# Recognizing a ubiquitin-like domain with a minibinder

The starting design is a 69-residue minibinder that lies along an exposed strand of its target, a ubiquitin-like domain-containing protein from Hypocreales. All structures and binding outcomes here are computed, and none is measured by experiment.

Target: MADVDDAHISVRFKHGIHTIYLFVDALAPFSNVTAELIELLTERYPRGLTTSIAPPKTTVISSDSQLAFGALNAPNDPSAGWKKLKVGNGESTPTKLGLKNNSLIAFTVVDDEDDEPEFEVEWPKEDEELYEQ

Starting design: SIFEKEFKGLKLIEKVEKEKDEDGIVILHFKLKDGSDFIVKFNSKGKQSFPRKIPKEIYDLIVEEIKNQ

The predicted pose of the binder on its target:
Amino acid sequence: MADVDDAHISVRFKHGIHTIYLFVDALAPFSNVTAELIELLTERYPRGLTTSIAPPKTTVISSDSQLAFGALNAPNDPSAGWKKLKVGNGESTPTKLGLKNNSLIAFTVVDDEDDEPEFEVEWPKEDEELYEQ
Amino acid sequence: SIFEKEFKGLKLIEKVEKEKDEDGIVILHFKLKDGSDFIVKFNSKGKQSFPRKIPKEIYDLIVEEIKNQ
């Protein structure tokens, strides 16, 4: 029996070289997800996130940061880019936004909710790719 | 696929750190050989999160780390 208490889904949040795997309440307002993510990021990355290694780029997250979220336009082709999720004022739920277990969601800091965010994700390298560096 | 690529990199773990917050919620922090990292933060209902909510490959990594602690 699927209880209402078992409404959590797994989501992997990505920024730069970082992946944050959370289990979020799929039926709660997305503002709860954002708050949980910011709390984790400020605690564990007080000097900021590494958005890129080459060239070096850092994104600082603070308790008052605004985040934008994105999903891939094509599920297996990052070159097709990211589409901004319409989280609104944070009232939409993960389910209403179409999220499901293991959803892949990029995030970044924005100055204004209306800005077009630029999502930057670096994928982990395989053994062969490491030797090329 | 993008997940297969991502997971191949996740298998190249340099270091894993485990901690609990004050509520007993487990956080696993995987440091990878390419300098990237991967955090898993469970919720208070962590057992219901496992085989149906994550890829088997991720679940197996988590189980292996728990065994080593």

The binder's third strand pairs with the target's backbone at Ile17, Thr19 and Tyr21. Its first helix reaches the target's Arg12, Lys14 and Trp123, while its second helix and the following loop lie near the target's Phe23. Each mutant carries one swap and is compared with the current lead, initially this design.

## The rim of the interface

For binding to the target, swapping Glu19 to Gln in the binder's first strand is predicted to be beneficial. A salt bridge to the target's Arg44 becomes a neutral hydrogen bond, and the binder's Glu17 and His29 now engage that arginine too. Removing one charge may let these neighbors share it more favorably. This mutant becomes the current lead.

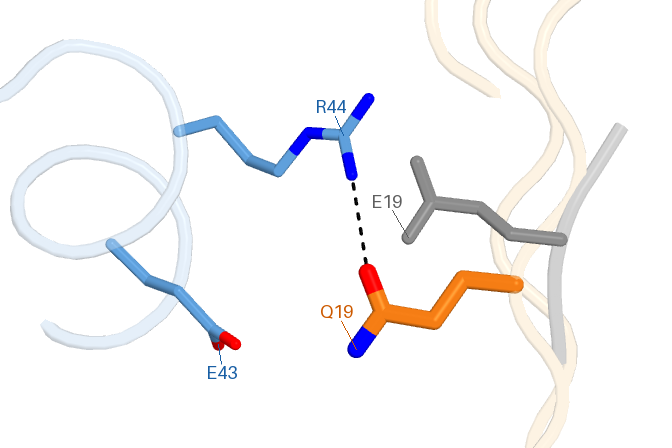
Glu19 to Gln beside the target's Glu43 and Arg44, with the old side chain gray, the new one orange and target residues blue. Throughout, dashed lines are the polar contacts of just the one model drawn; the text goes by what most predictions agree on, which may be fewer bonds.

The Ile2 to Lys mutant is predicted to bind worse. At the start of the first helix, isoleucine rests against the target's Pro78 and Trp123, whereas lysine finds no lasting partner. A charged tip probably suits these nonpolar rings poorly.

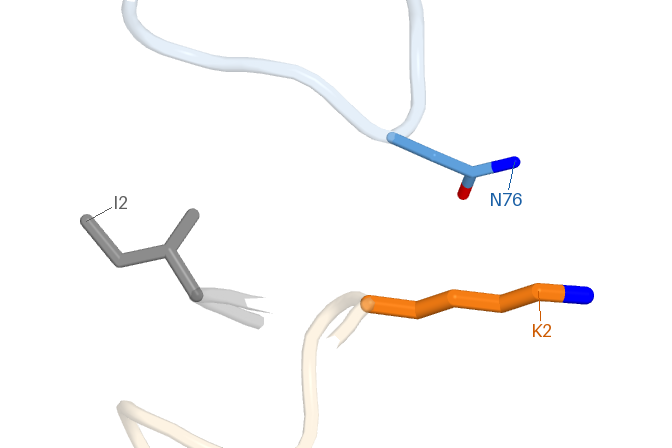
Ile2 to Lys near the target's Asn76, with the old binder overlaid on the new pose.

All told, the Pro55 to Thr mutant binds more weakly in the model. This loop proline touches the target's Asn102. Threonine does not, and the binder repositions, losing Glu17's bridge to the target's Arg44. The rigid ring may help hold the loop in place.

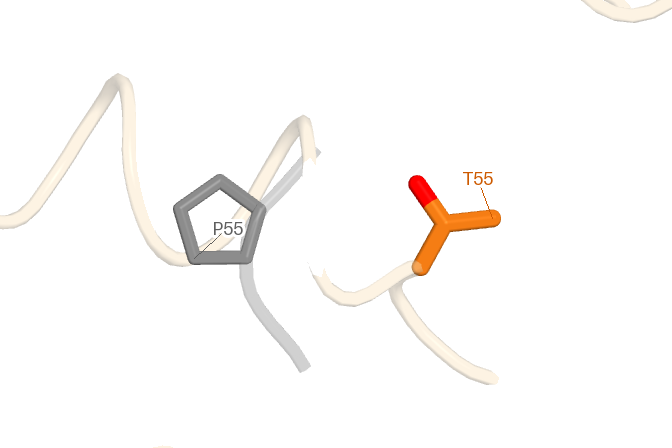
Pro55 to Thr, with the old binder overlaid on the new pose and no target residue close enough to draw.

Swapping Lys5 to Arg in the first helix is predicted to harm binding. Lysine has no regular partner here, and arginine gains a salt bridge to the target's Glu126. Elsewhere, however, the binder's Glu17 loses its bridge and its Lys53 loses hydrogen bonds to the target's backbone, which may outweigh the gain.

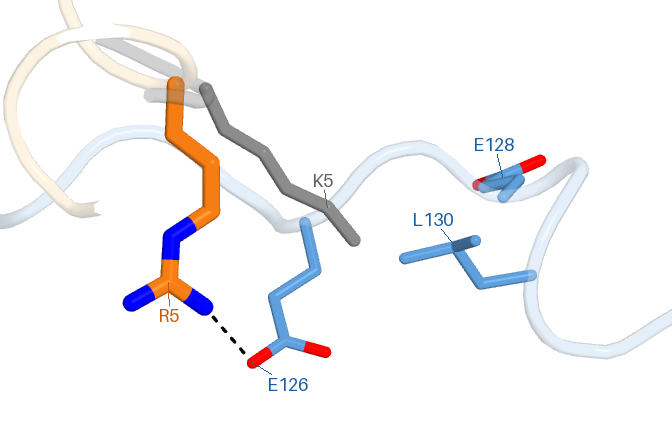
Lys5 to Arg with the target's Glu126, Glu128 and Leu130.

## The binder's helices

The Lys47 to Pro mutant is predicted to bind far worse. Lys47 makes no persistent contact with the target, yet with proline the model cannot place the binder reliably. Proline lacks a backbone amide hydrogen and may distort the second helix.

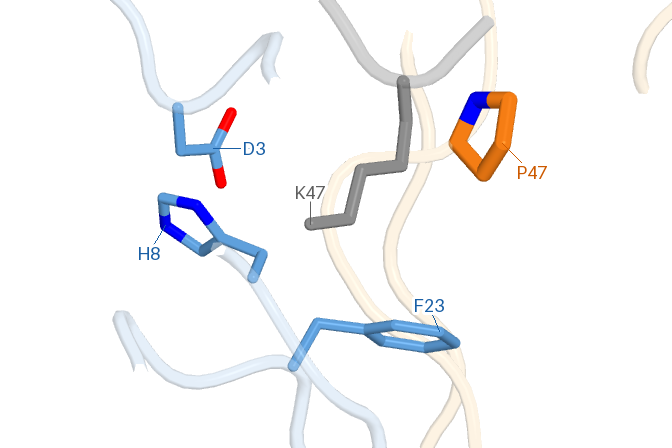
Lys47 to Pro, overlaid on the earlier pose, with the target's Asp3, His8 and Phe23.

Overall, the Phe50 to Met mutant is expected to bind more strongly. Both side chains reach from the second helix to the target's Phe23, and the binder's Glu6 gains contact with the target's Lys14. Flexible methionine may fit the aromatic ring more comfortably, though the contacts alone do not settle this. Met50 joins Gln19 in the current lead.

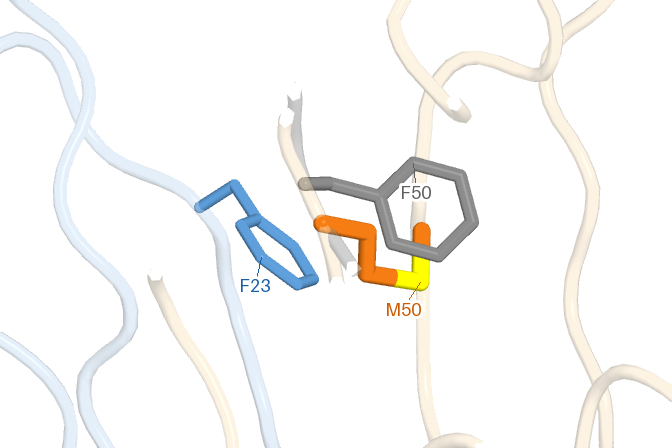
Phe50 to Met beside the target's Phe23.

For binding, swapping Lys8 to Pro is predicted to be very harmful. Lysine only grazes the target's Glu129, so little direct contact is at stake. Proline probably disturbs the first helix: the binder settles differently, and its Met50 leaves the target's Phe23.

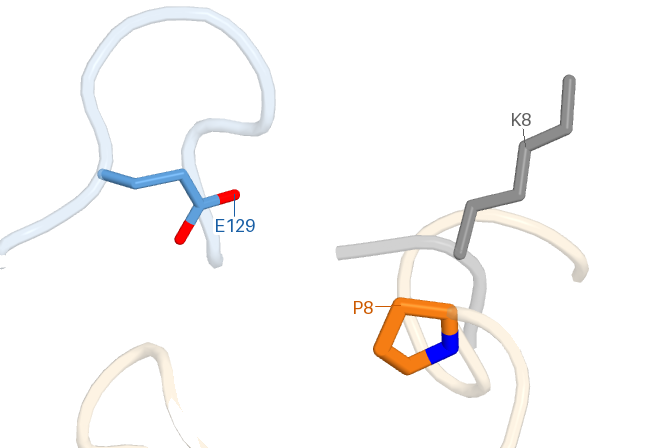
Lys8 to Pro near the target's Glu129.

The Glu6 to Gln mutant binds far worse in the model. From the first helix, glutamate forms salt bridges with the target's Arg12 and Lys14, while glutamine merely brushes the target's Pro124. The side chains are similar in shape, so the negative charge appears essential here, unlike at position 19.

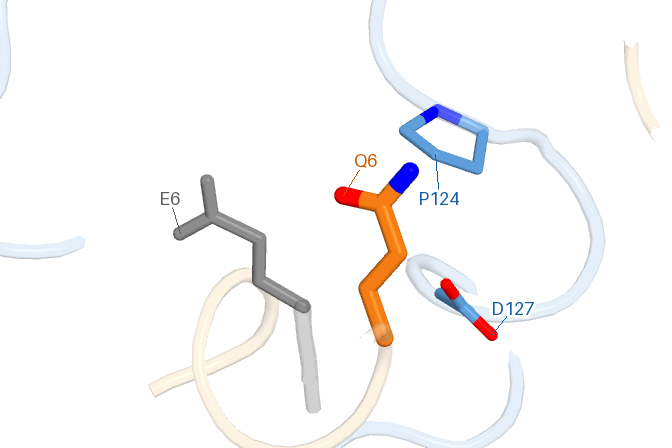
Glu6 to Gln near the target's Pro124 and Asp127, with the old binder overlaid on the new pose.

All told, Lys5 to Arg, now made in the lead carrying Met50, gives much weaker predicted binding. Lysine here already touches the target's Glu126. Arginine keeps that contact and adds a hydrogen bond to the backbone of the target's Pro124, but the binder's Glu6 and Lys53 lose some packing. In both backgrounds, arginine's local gain seems to come at a cost elsewhere.

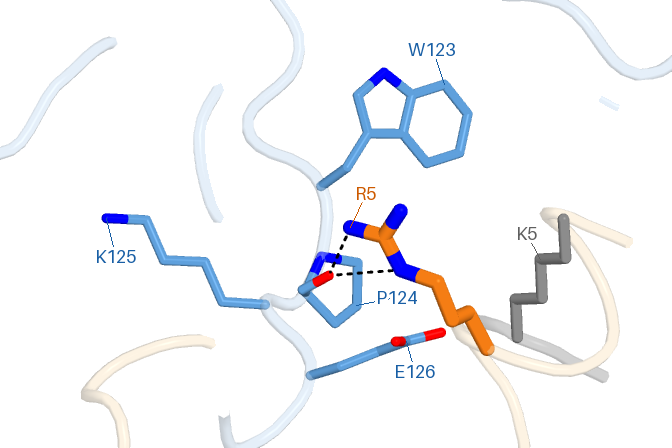
Lys5 to Arg with the target's Trp123, Pro124, Lys125 and Glu126.

Swapping Phe3 to Pro is predicted to be detrimental. Phenylalanine lightly touches the target's Arg12, Tyr21 and Asn102, and proline keeps only the slight contact with Arg12. Lost bulk may explain the cost, while the first turn of a helix generally tolerates proline better than its middle does.

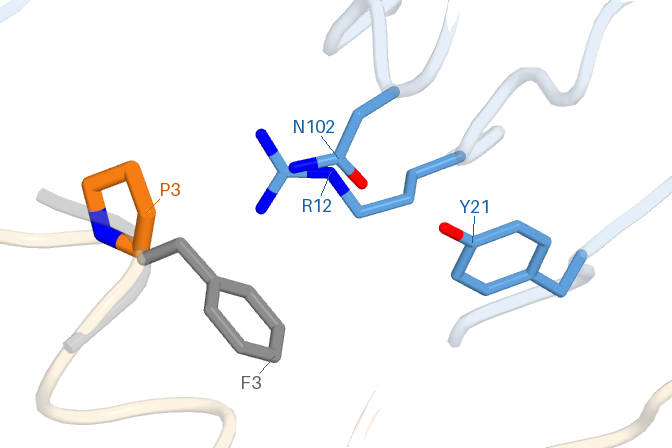
Phe3 to Pro with the target's Arg12, Tyr21 and Asn102.

## The paired strand and the target's loops

The Ile39 to Pro mutant is expected to bind far worse. In the third strand, Ile39 makes backbone hydrogen bonds with the target's Thr19 and Tyr21, and its side chain meets the target's Arg44 and Tyr45. With proline, no dependable placement emerges. Its ring removes a hydrogen bond donor and probably breaks the strand pairing.

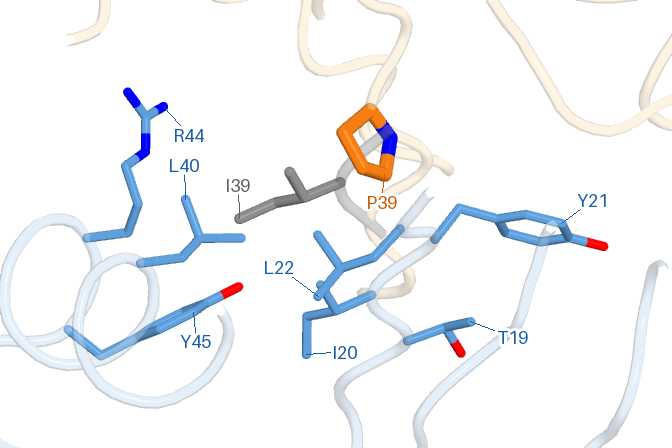
Ile39 to Pro, overlaid on the earlier pose, with target residues including Thr19, Tyr21, Arg44 and Tyr45.

On balance, the Leu12 to Lys mutant is predicted to bind more strongly. In the current lead, this loop leucine has no consistent partner. Lysine reaches the target's Glu126, as the binder's Lys8 now does, and the binder's Asp34 hydrogen bonds to the backbone of the target's Lys125. A positive side chain plausibly suits this acidic tail, although no salt bridge appears. Lys12 is carried forward with Gln19 and Met50.

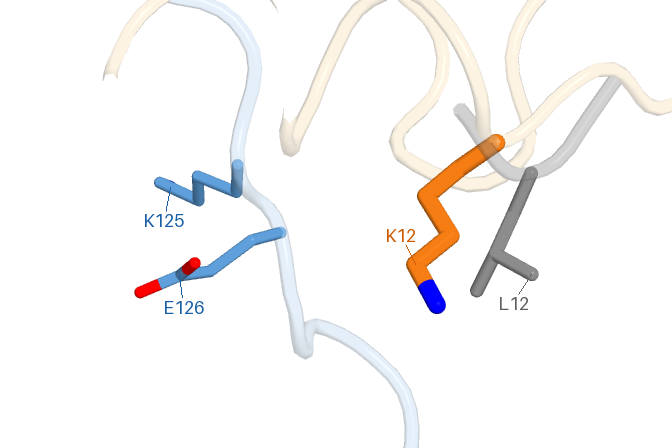
Leu12 to Lys beside the target's Lys125 and Glu126.

For binding, swapping Ile2 to Met is predicted to be harmful. Methionine keeps isoleucine's neighbors and also reaches the target's Leu72 and Leu104, but the backbone hydrogen bond to the target's Asn76 disappears. Since lysine also fares worse, this site seems to prefer a compact, branched hydrophobe to a long, flexible chain.

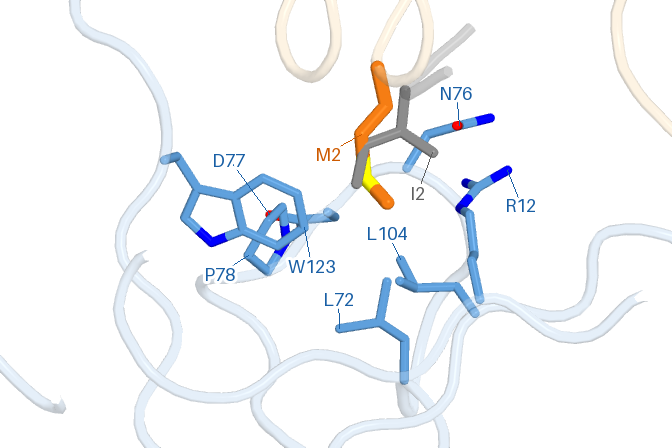
Ile2 to Met among target residues including Leu72, Asn76, Pro78, Leu104 and Trp123.

## The aromatic face and its margins

The Phe42 to Lys mutant binds far worse in the model. Phenylalanine on the third strand lies against the target's Phe23, which lysine scarcely reaches. The swap probably both strips away aromatic packing and puts a charge in nonpolar surroundings.

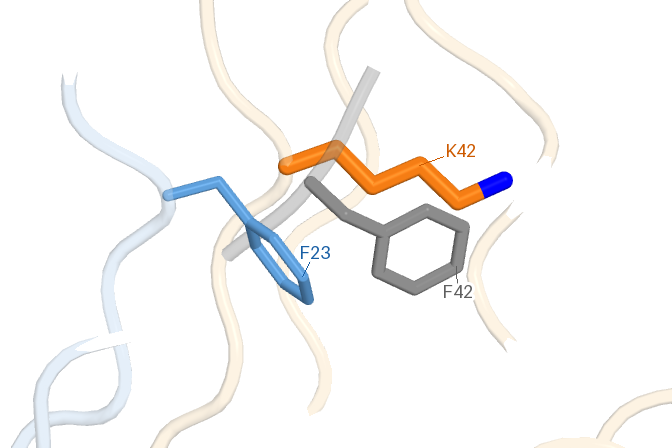
Phe42 to Lys beside the target's Phe23.

All told, the Lys53 to Met mutant is expected to bind more weakly. From the second helix, lysine donates hydrogen bonds to the backbone of the target's Asp5 and His8. Methionine preserves the packing and adds the target's Ile9, but cannot donate those bonds, which likely explains the loss.

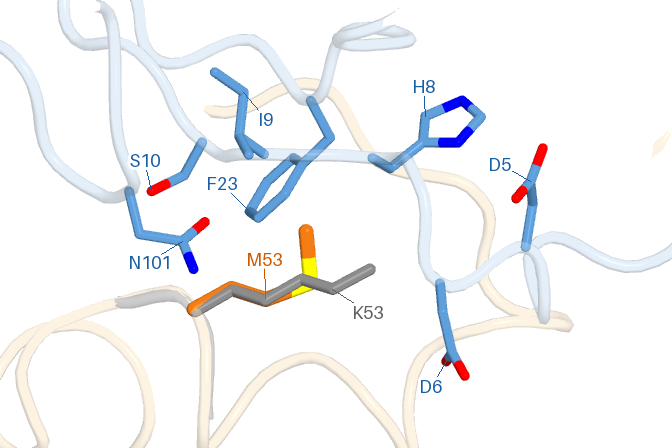
Lys53 to Met with target residues including Asp5, His8, Ile9 and Phe23.

Swapping Ile58 to Arg is predicted to be very harmful to binding. Isoleucine in the third helix rests on the target's Tyr21. Arginine gives up that contact and brings a positive charge near the target's Arg12. Repulsion may be why the binder moves and its Ile2 and Glu6 lose contacts.

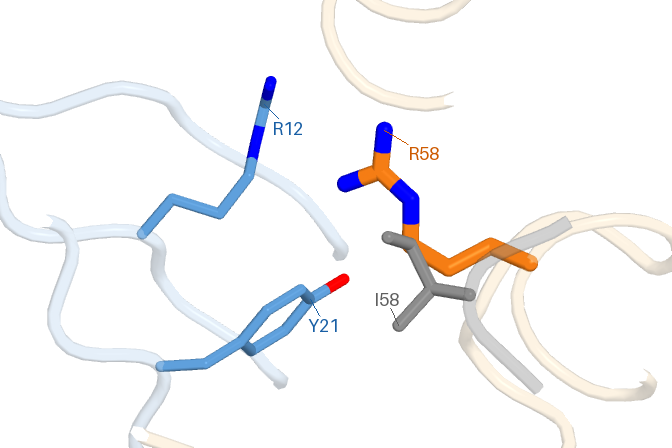
Ile58 to Arg with the target's Arg12 and Tyr21.

The Ser36 to Thr mutant is predicted to bind worse. Both residues touch the target's Ile17 from the third strand, so the local contacts offer no explanation. The binder's Lys8, Leu10 and Asp34 do lose interactions with the target's tail, perhaps because the extra methyl group crowds this junction.

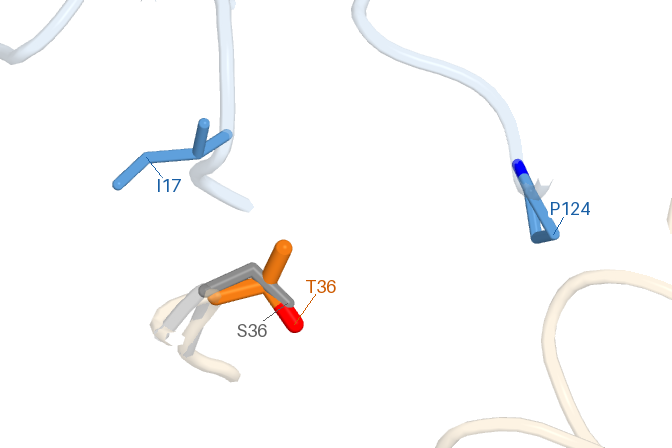
Ser36 to Thr with the target's Ile17 and Pro124.

Overall, the Lys8 to Arg mutant binds more weakly in the model. Lysine in the first helix now touches the target's Glu126. Arginine does not hold that contact, and the binder's His29 also lets go of the target's Arg44. Keeping the charge is apparently not enough.

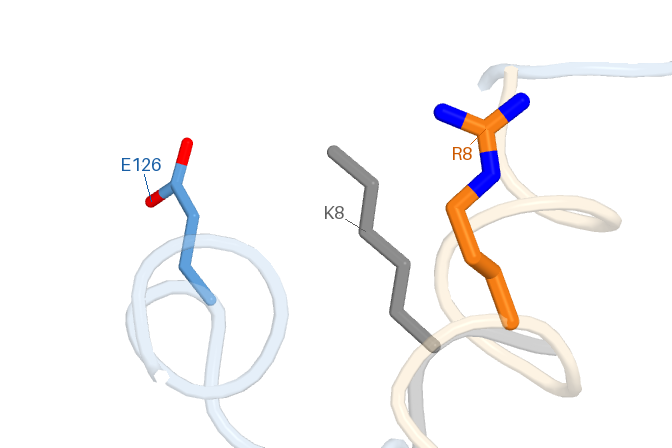
Lys8 to Arg near the target's Glu126.

## The assembled interface

The best design combines Glu19 to Gln, Phe50 to Met and Leu12 to Lys. It is predicted to bind far better than the starting design, with a confidently modelled interface.

Final design: SIFEKEFKGLKKIEKVEKQKDEDGIVILHFKLKDGSDFIVKFNSKGKQSMPRKIPKEIYDLIVEEIKNQ

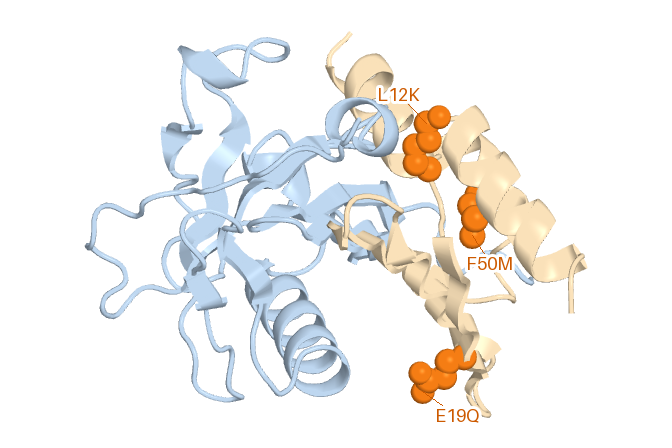
The final complex, with the target pale blue, the binder pale orange and side chains that differ from the start as orange spheres.

## What the target asks of a binder

The predictions favor an unbroken binder strand, from Asp37 to Lys41, paired with the target's Ile17 to Tyr21. Beside it, the target's Phe23 and Tyr21 call for nonpolar partners, supplied by the binder's Phe42, Met50 and Ile58. The binder's Ile2 suits the target's Pro78 and Trp123.

Among polar positions, the predictions favor an acid at binder position 6 for the target's Arg12 and Lys14, and neutral Gln19 alongside Glu17 and His29 for the target's Arg44. They favor lysines at binder positions 5, 8 and 12 facing the acidic tail, and at 53 to hydrogen bond with the target's backbone. The binder's Phe3, Ser36 and Pro55 are best retained.

They disfavor new prolines in the binder's helices or paired strand, charges at the nonpolar contacts, and positive charge near the target's Arg12. They also caution against judging a swap by its added contacts, since these can come with losses across the interface.